User: The target is a Type II toxin-antitoxin system RelE/ParE family toxin from Bacteroidales, possibly one domain of it.

Target sequence: MAEVIWSKKANRKRIAFLTYGEKEFGRKAAVKMNERIEGYIQTLAGNPYMGIIEPLLYGRRKTYHSLVVHKLVKLIYSVDEATNSIHITDVWDTRREPRTQAGNLTK

Starting antibody Fv: VH: DVKLVESGGGLVKLGGSLKLSCAASGFTFSDYWMSWVRQTPEKRLELVATINADGGEKYHPDTMKGRFTISRDNAKNTLYLQMSSLKSEDTALYYCARGSRYRPGYLGYWGQGTTLTVSS VL: DVVMTQTPLSLPVSLGDPASISCRSSQSLLNMWDVNMLHWYLQKPGQSPKLLIYKASDRFSGVPDKFSGSGSGTDFTLKISRVEAEDQGVYFCSQSYTTLPTFGGGTKLEIK

Folding the sequences together gives this model.
Amino acid sequence: MAEVIWSKKANRKRIAFLTYGEKEFGRKAAVKMNERIEGYIQTLAGNPYMGIIEPLLYGRRKTYHSLVVHKLVKLIYSVDEATNSIHITDVWDTRREPRTQAGNLTK
Amino acid sequence: DVKLVESGGGLVKLGGSLKLSCAASGFTFSDYWMSWVRQTPEKRLELVATINADGGEKYHPDTMKGRFTISRDNAKNTLYLQMSSLKSEDTALYYCARGSRYRPGYLGYWGQGTTLTVSS
Amino acid sequence: DVVMTQTPLSLPVSLGDPASISCRSSQSLLNMWDVNMLHWYLQKPGQSPKLLIYKASDRFSGVPDKFSGSGSGTDFTLKISRVEAEDQGVYFCSQSYTTLPTFGGGTKLEIK
């Protein structure tokens, strides 16, 4: 089981996403979405390469993968084999322009 | 107490223009999507336009496109509807309504409305 | 646009009897958060519309528990357990699934 580590940016986006869900759709809805994300994280910890290599991040220094946790939301992550860890670096809204989100990651 | 007060309605000729205002109080106006909803003489409800909290996103039906412009002044707690090229079917009671924080959402609070009559 | 269809258009009821109003949408209103973006309003004679039920089944502040909403996806129902004179008016359903909310045609509830 790989250790899953959220970057500060990715964790802020996760919290903002869940806060949006709570404010707009209620606490029960936000809890259910959080449980969904945690379920995917547990599966990812046992299957680090289950996410596809993200085409919009091809050729970067790290190999970035994406894991769809809902049809409108995906996680961007990299695998550190030396430490057996998975680094969640971003959360993408699949409704937004993908090239814009990809550009933000390279900063 | 949330309070929304519409004003600026009246009698306008075909093709004319009019600007409606909605004064808001009792809540943090700049936190919410706001909407204009009209009620026709047949009592049907139609959303006319909606605007997000900072005014950066605006939506309206295709039938209103180019004729109606929603705007807001958060410093004055006021919502506006600029109407032009008015048609007889625009005769209605126009309500100001408060939506959700991050979406147009459900309309929890409504004003009393202001009447627009478009005459030939 | 999402089309909202209400039935019946007119609903005469006897005082104290239950009432039921149906609303159907042209597409599913169940969003990615598993919340139905369907709302019910009551417009009493001479008044502005007032929110009764939001998210299909949640009662708005101050709404008595005689009002209940149910349904999911495309089919929704508003129930009134015992109709009183003050419940008369026009009931509207509305969707906020899209950025352009739309309303049903209304159901006029009257004591017969």

How does this design sit?

Reply: The effects described here are plausible but untested predictions from modelled structures, not measurements. Numbering is sequential along each chain; antibody residues carry VH or VL, and unlabelled residues are the target's.

In CDR-H3, VH R101 and VH Y102 make backbone hydrogen bonds to E24, while VH Y102 and VH R103 lie against Y20. In CDR-L1, VL W33 covers a helical patch including F17, Y20, G21, F25 and M33. VL M32 meets F17, H70 and L72, and VL D34 pairs with K32. VL V35, VL M37 and VL K55 surround F25.

User: What does VH D54->G + VH R101->E do?

Reply: The variant is a better predicted binder and becomes the parent sequence. VH E101 keeps the backbone bond to E24 and adds salt bridges to K23 and K107. VH D31 also pairs with K107, and VH A53 and VH Y102 settle against it. In CDR-H2, VH D54 has no stable contact and the glycine only grazes K107. An acid plausibly suits two lysines better than arginine does, but this variant cannot separate the replacements.

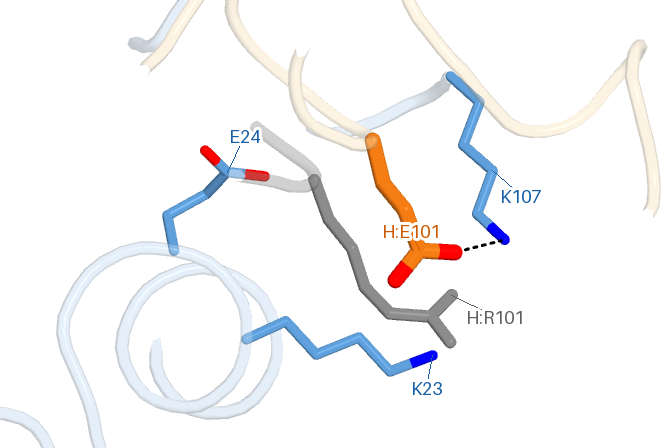
VH R101->E beside K23, E24 and K107, with the old side chain gray, the new one orange and target residues blue. Throughout, dashed lines are the polar contacts of just the one model drawn; the text goes by what most predictions agree on, which may be fewer bonds.

User: What about VH Y59->A?

Reply: It is predicted to be neutral, and the parent sequence stays. Neither residue makes lasting target contact from this CDR-H2 position, so the ring seems dispensable.

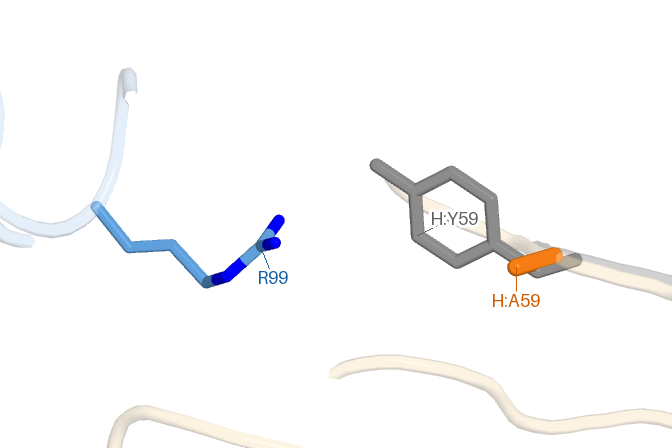
VH Y59->A, shown with R99.

User: And VH S100->E?

Reply: This is predicted to be very harmful. The CDR-H3 serine hydrogen-bonds to E24, whereas the variant cannot be placed reliably on the target. A longer, negative side chain may crowd and repel E24.

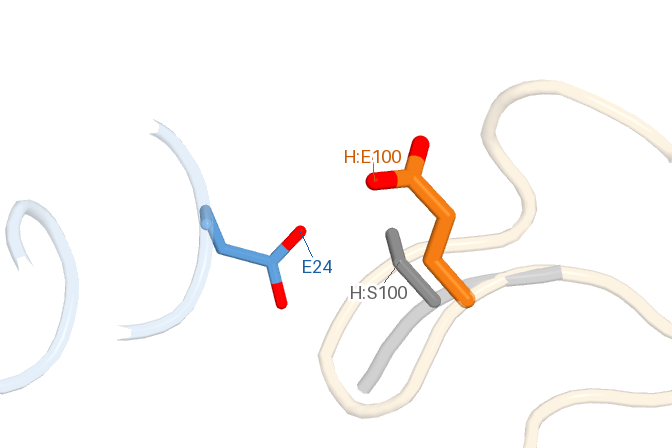
VH S100->E, shown with E24.

User: How does VH S100->V + VH Y102->W fare?

Reply: It is a much poorer predicted binder, with no dependable binding arrangement. Valine lacks the hydroxyl that bonds to E24, and tryptophan may not fit where the tyrosine lies among Y20, K23, E24 and L105 to K107. Either could be responsible.

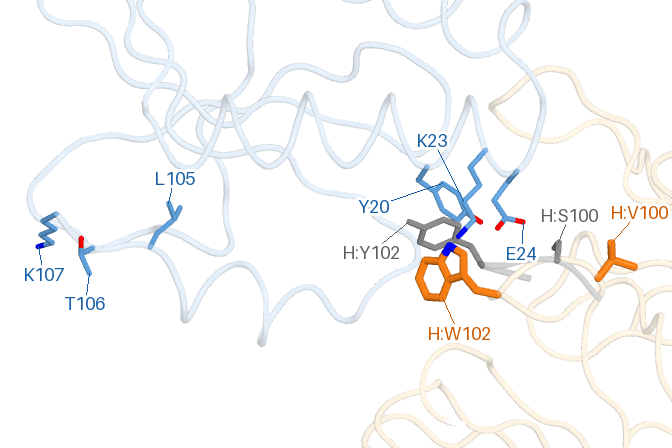
VH S100->V + VH Y102->W, with Y20, K23, E24 and L105 to K107.

User: What happens with VL W33->Y?

Reply: It is predicted to weaken binding greatly. Tyrosine still reaches F17, Y20, G21 and F25 and hydrogen-bonds to the F17 backbone, but gives up A29, A30 and M33. VL D34 trades its K32 salt bridge for a hydrogen bond to H70, and VL M32 no longer rests against H70. This largely nonpolar patch apparently needs the broader ring.

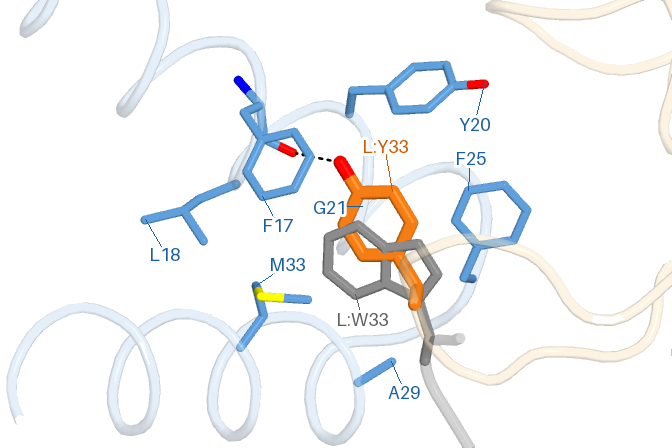
VL W33->Y, with F17, Y20, G21, F25, A29 and M33.

User: And VH R103->K + VL K55->N?

Reply: Together they are predicted to be deleterious. VH R103 lies along Y20, E24 and F25, which lysine only skims. In CDR-L2, VL K55 rests on F25 and hydrogen-bonds to its backbone, while the shorter asparagine hardly reaches E24 or F25. Both contacts loosen, so the blame cannot be assigned.

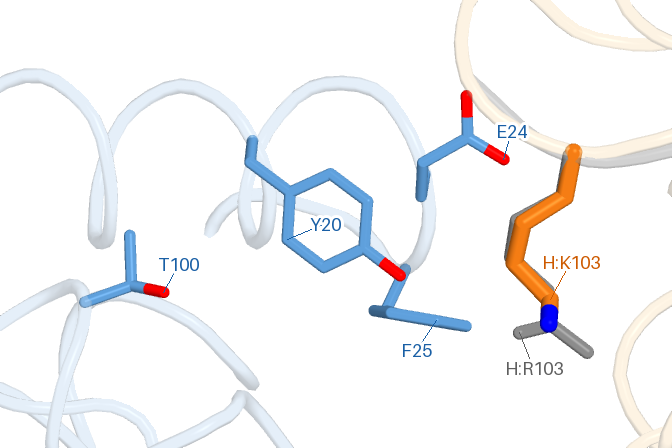
VH R103->K, with Y20, E24 and F25.

User: What does VH A53->L do?

Reply: It is predicted to be strongly deleterious. Leucine touches K107 as alanine does, but VH D31 and VH E101 both lose their salt bridges to that lysine. The added bulk in CDR-H2 probably displaces K107 from its acidic partners.

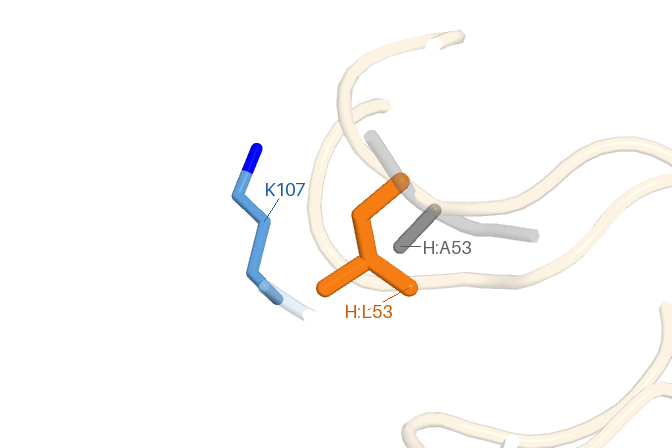
VH A53->L, shown with K107.

User: How about VH Y59->L?

Reply: This is predicted to be harmless, with no gain, so the parent sequence is unchanged. Leucine also stays clear of the target. VH E101 loses some close contact with K107, at no evident cost.

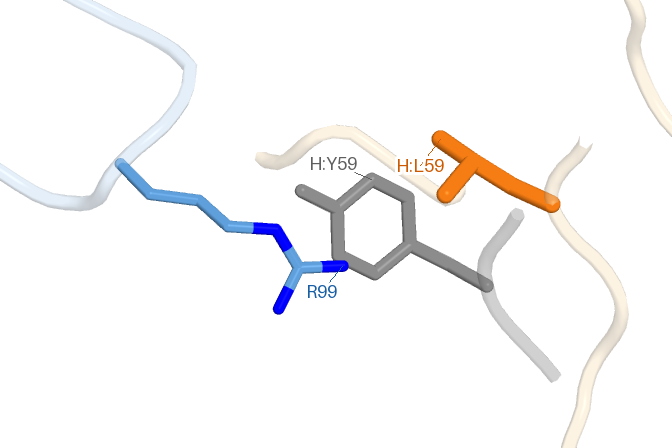
VH Y59->L, shown with R99.

User: And VH E101->D?

Reply: The variant is a poorer predicted binder. The backbone bond to E24 survives, but the salt bridges to K23 and K107 disappear. Aspartate has the same charge with one carbon less, so reach seems to matter.

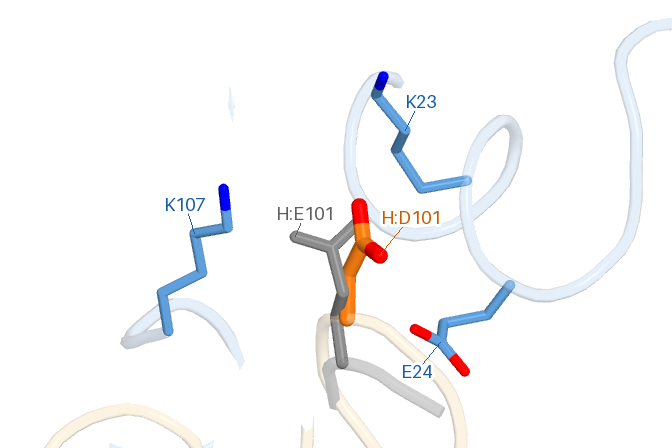
VH E101->D, with K23, E24 and K107.

User: What about VL M32->N?

Reply: It is predicted to be beneficial, and this variant becomes the parent sequence. Asparagine keeps the backbone bond to H70 and lies against K71 and L72, giving up methionine's packing with F17 and H70. VL W33 gains L72, VL D34 gains a salt bridge to R36, and VH R103 gains one to E97. The smaller, polar residue may let its neighbors settle more favorably.

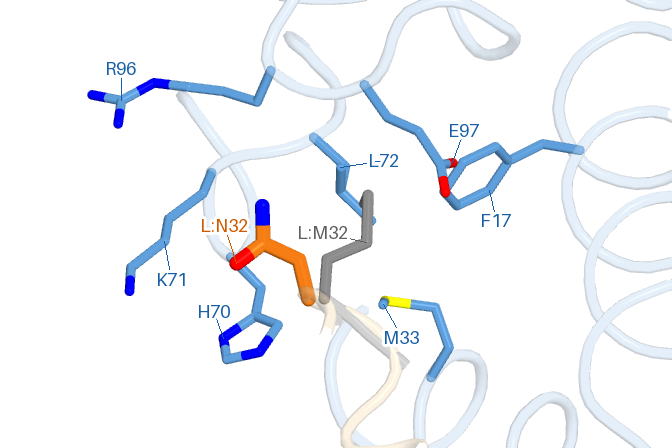
VL M32->N, with F17, H70, K71, L72 and E97.

User: What does VH E101->R do?

Reply: It is predicted to weaken binding sharply. Arginine retains only the backbone bond to E24, losing both lysine salt bridges. VH D31 also loses K107, and VH Y102 loses L105 and K107. A positive charge likely repels the target's C-terminal end. This single reversal supports the glutamate's part in the earlier paired gain.

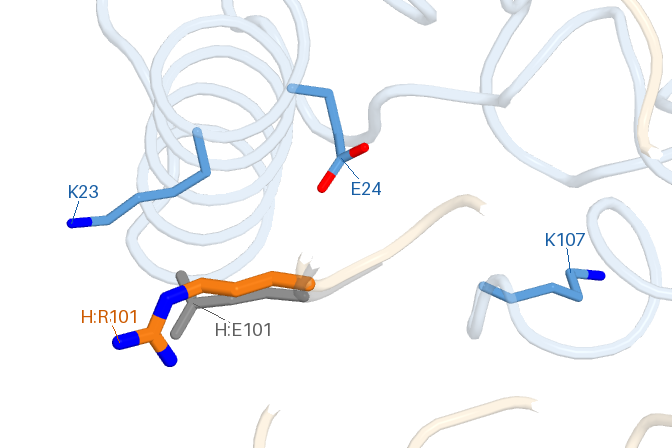
VH E101->R, with K23, E24 and K107.

User: And VL D34->L?

Reply: That replacement is predicted to be harmful. Aspartate bridges K32 and R36, whereas leucine merely brushes R36, and VL N32 loses K71. A nonpolar side chain appears ill suited to this positive stretch of helix.

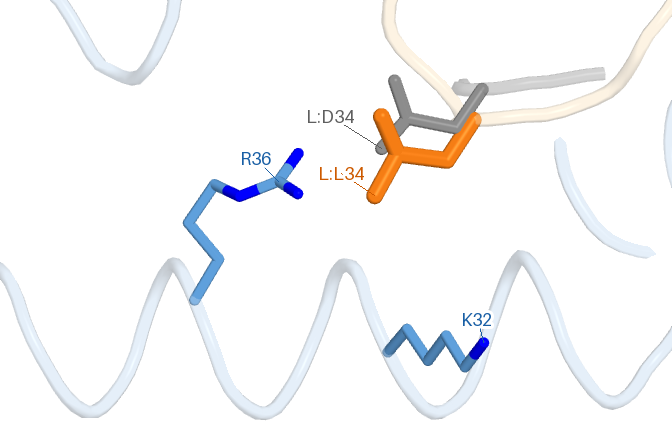
VL D34->L, with K32 and R36.

User: How does VH Y102->N fare?

Reply: It is a poorer predicted binder. Asparagine keeps Y20 and E24 and adds a hydrogen bond to E24, but loses K23 and L105 to K107. The salt bridges from VH D31 and VH E101 to K107 go too. The ring seems to hold the target's tail beside the helix.

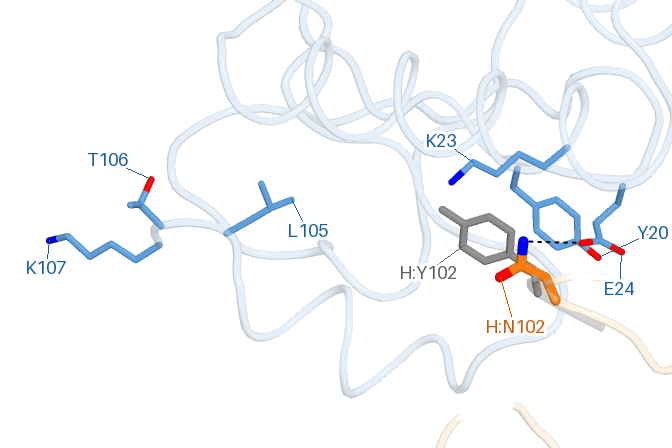
VH Y102->N, with Y20, K23, E24 and L105 to K107.

User: What about VH E101->R + VH Y102->L?

Reply: The pair is predicted to be very harmful. Arginine loses both lysines and scarcely meets E24, while leucine retains only Y20 and E24. VH D31 loses K107, VH S100 its bond to E24, and VH R103 its contact with Y20. Arginine alone is already very costly, so leucine's share is unclear.

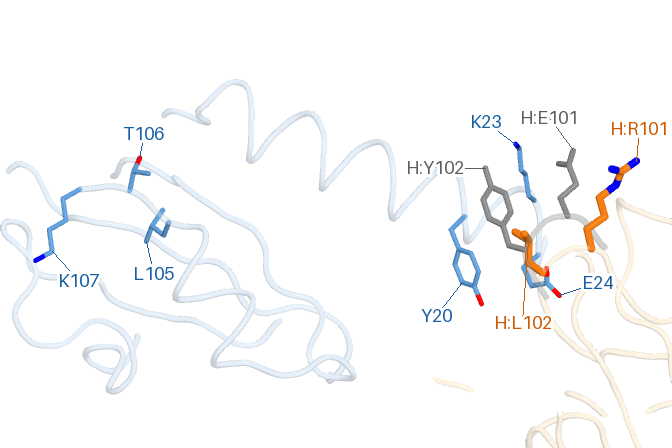
VH E101->R + VH Y102->L, with Y20, K23, E24 and L105 to K107.

User: And VH R103->I?

Reply: It is predicted to weaken binding. Isoleucine keeps E24 and F25 and picks up A102, but loses Y20 and the E97 salt bridge; VL N32 also loses K71. Arginine's long, flat-ended side chain probably covers this surface better.

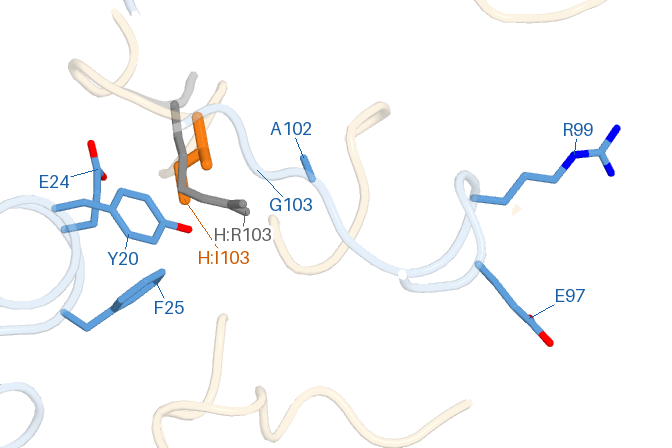
VH R103->I, with Y20, E24, F25, E97 and A102.

User: What happens with VH N52->Q?

Reply: It is predicted to be neutral and is not carried forward. This CDR-H2 amide shifts its hydrogen bond from the backbone of K107 to that of T106, and leans against K107. VH R103 loses its bridge to E97, which suggests that bridge is not essential.

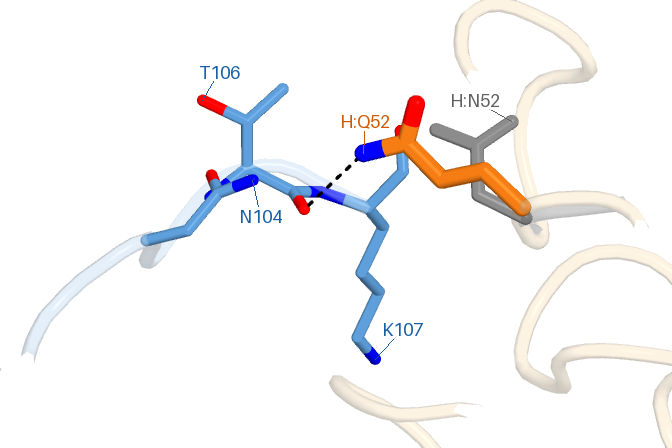
VH N52->Q, with N104, T106 and K107.

User: And VH Y102->R + VH R103->Y?

Reply: The swap is a far poorer predicted binder, and its position on the target is uncertain. It removes the tyrosine spanning helix and tail, and the arginine lying along Y20, E24 and F25. A positive charge near K23 and K107 may be unfavorable, but neither replacement is isolated.

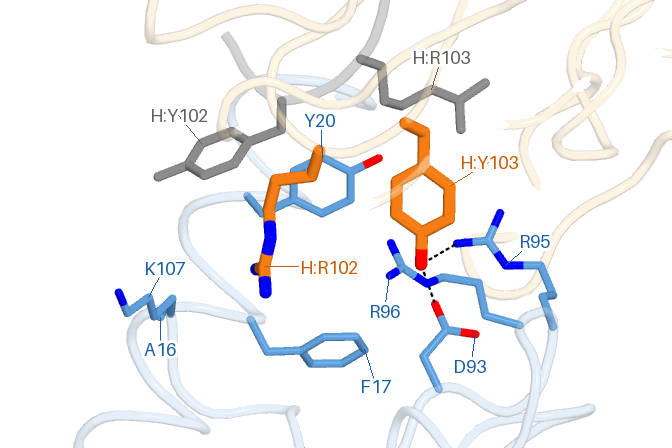
VH Y102->R + VH R103->Y, with F17, Y20, R95, R96 and K107.

User: Which design is best overall, and what does this target want?

Reply: The best carries VH D54->G + VH R101->E + VL M32->N. It is a far better predicted binder than the start, with a confidently modelled interface.

Final sequence: VH: DVKLVESGGGLVKLGGSLKLSCAASGFTFSDYWMSWVRQTPEKRLELVATINAGGGEKYHPDTMKGRFTISRDNAKNTLYLQMSSLKSEDTALYYCARGSEYRPGYLGYWGQGTTLTVSS VL: DVVMTQTPLSLPVSLGDPASISCRSSQSLLNNWDVNMLHWYLQKPGQSPKLLIYKASDRFSGVPDKFSGSGSGTDFTLKISRVEAEDQGVYFCSQSYTTLPTFGGGTKLEIK

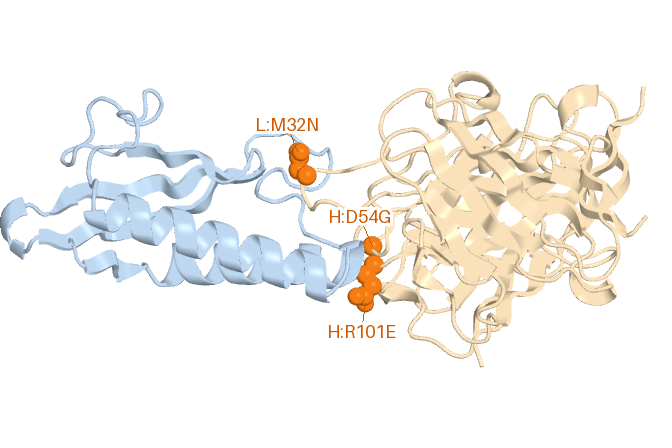
The final complex, with the target pale blue, the antibody pale orange and changed side chains as orange spheres.

The predictions favor a broad aromatic, VL W33, on the helical patch around F17, F25 and M33, with the small, polar VL N32 near H70 to L72 and an acid, VL D34, facing K32 and R36. In CDR-H3, they favor the hydroxyl of VH S100 at E24, the long acid VH E101 reaching K23 and K107, the VH Y102 ring spanning helix and tail, and VH R103 along Y20 and F25. Around K107, they favor keeping VH D31 and a small VH A53. VH 52 accepts either amide, and VH 59 tolerates alanine or leucine.

They disfavor a positive charge or shorter acid at VH 101, glutamate at VH 100, bulk at VH 53, smaller residues in place of VL W33 or VH Y102, and nonpolar replacements for VL D34 or VH R103.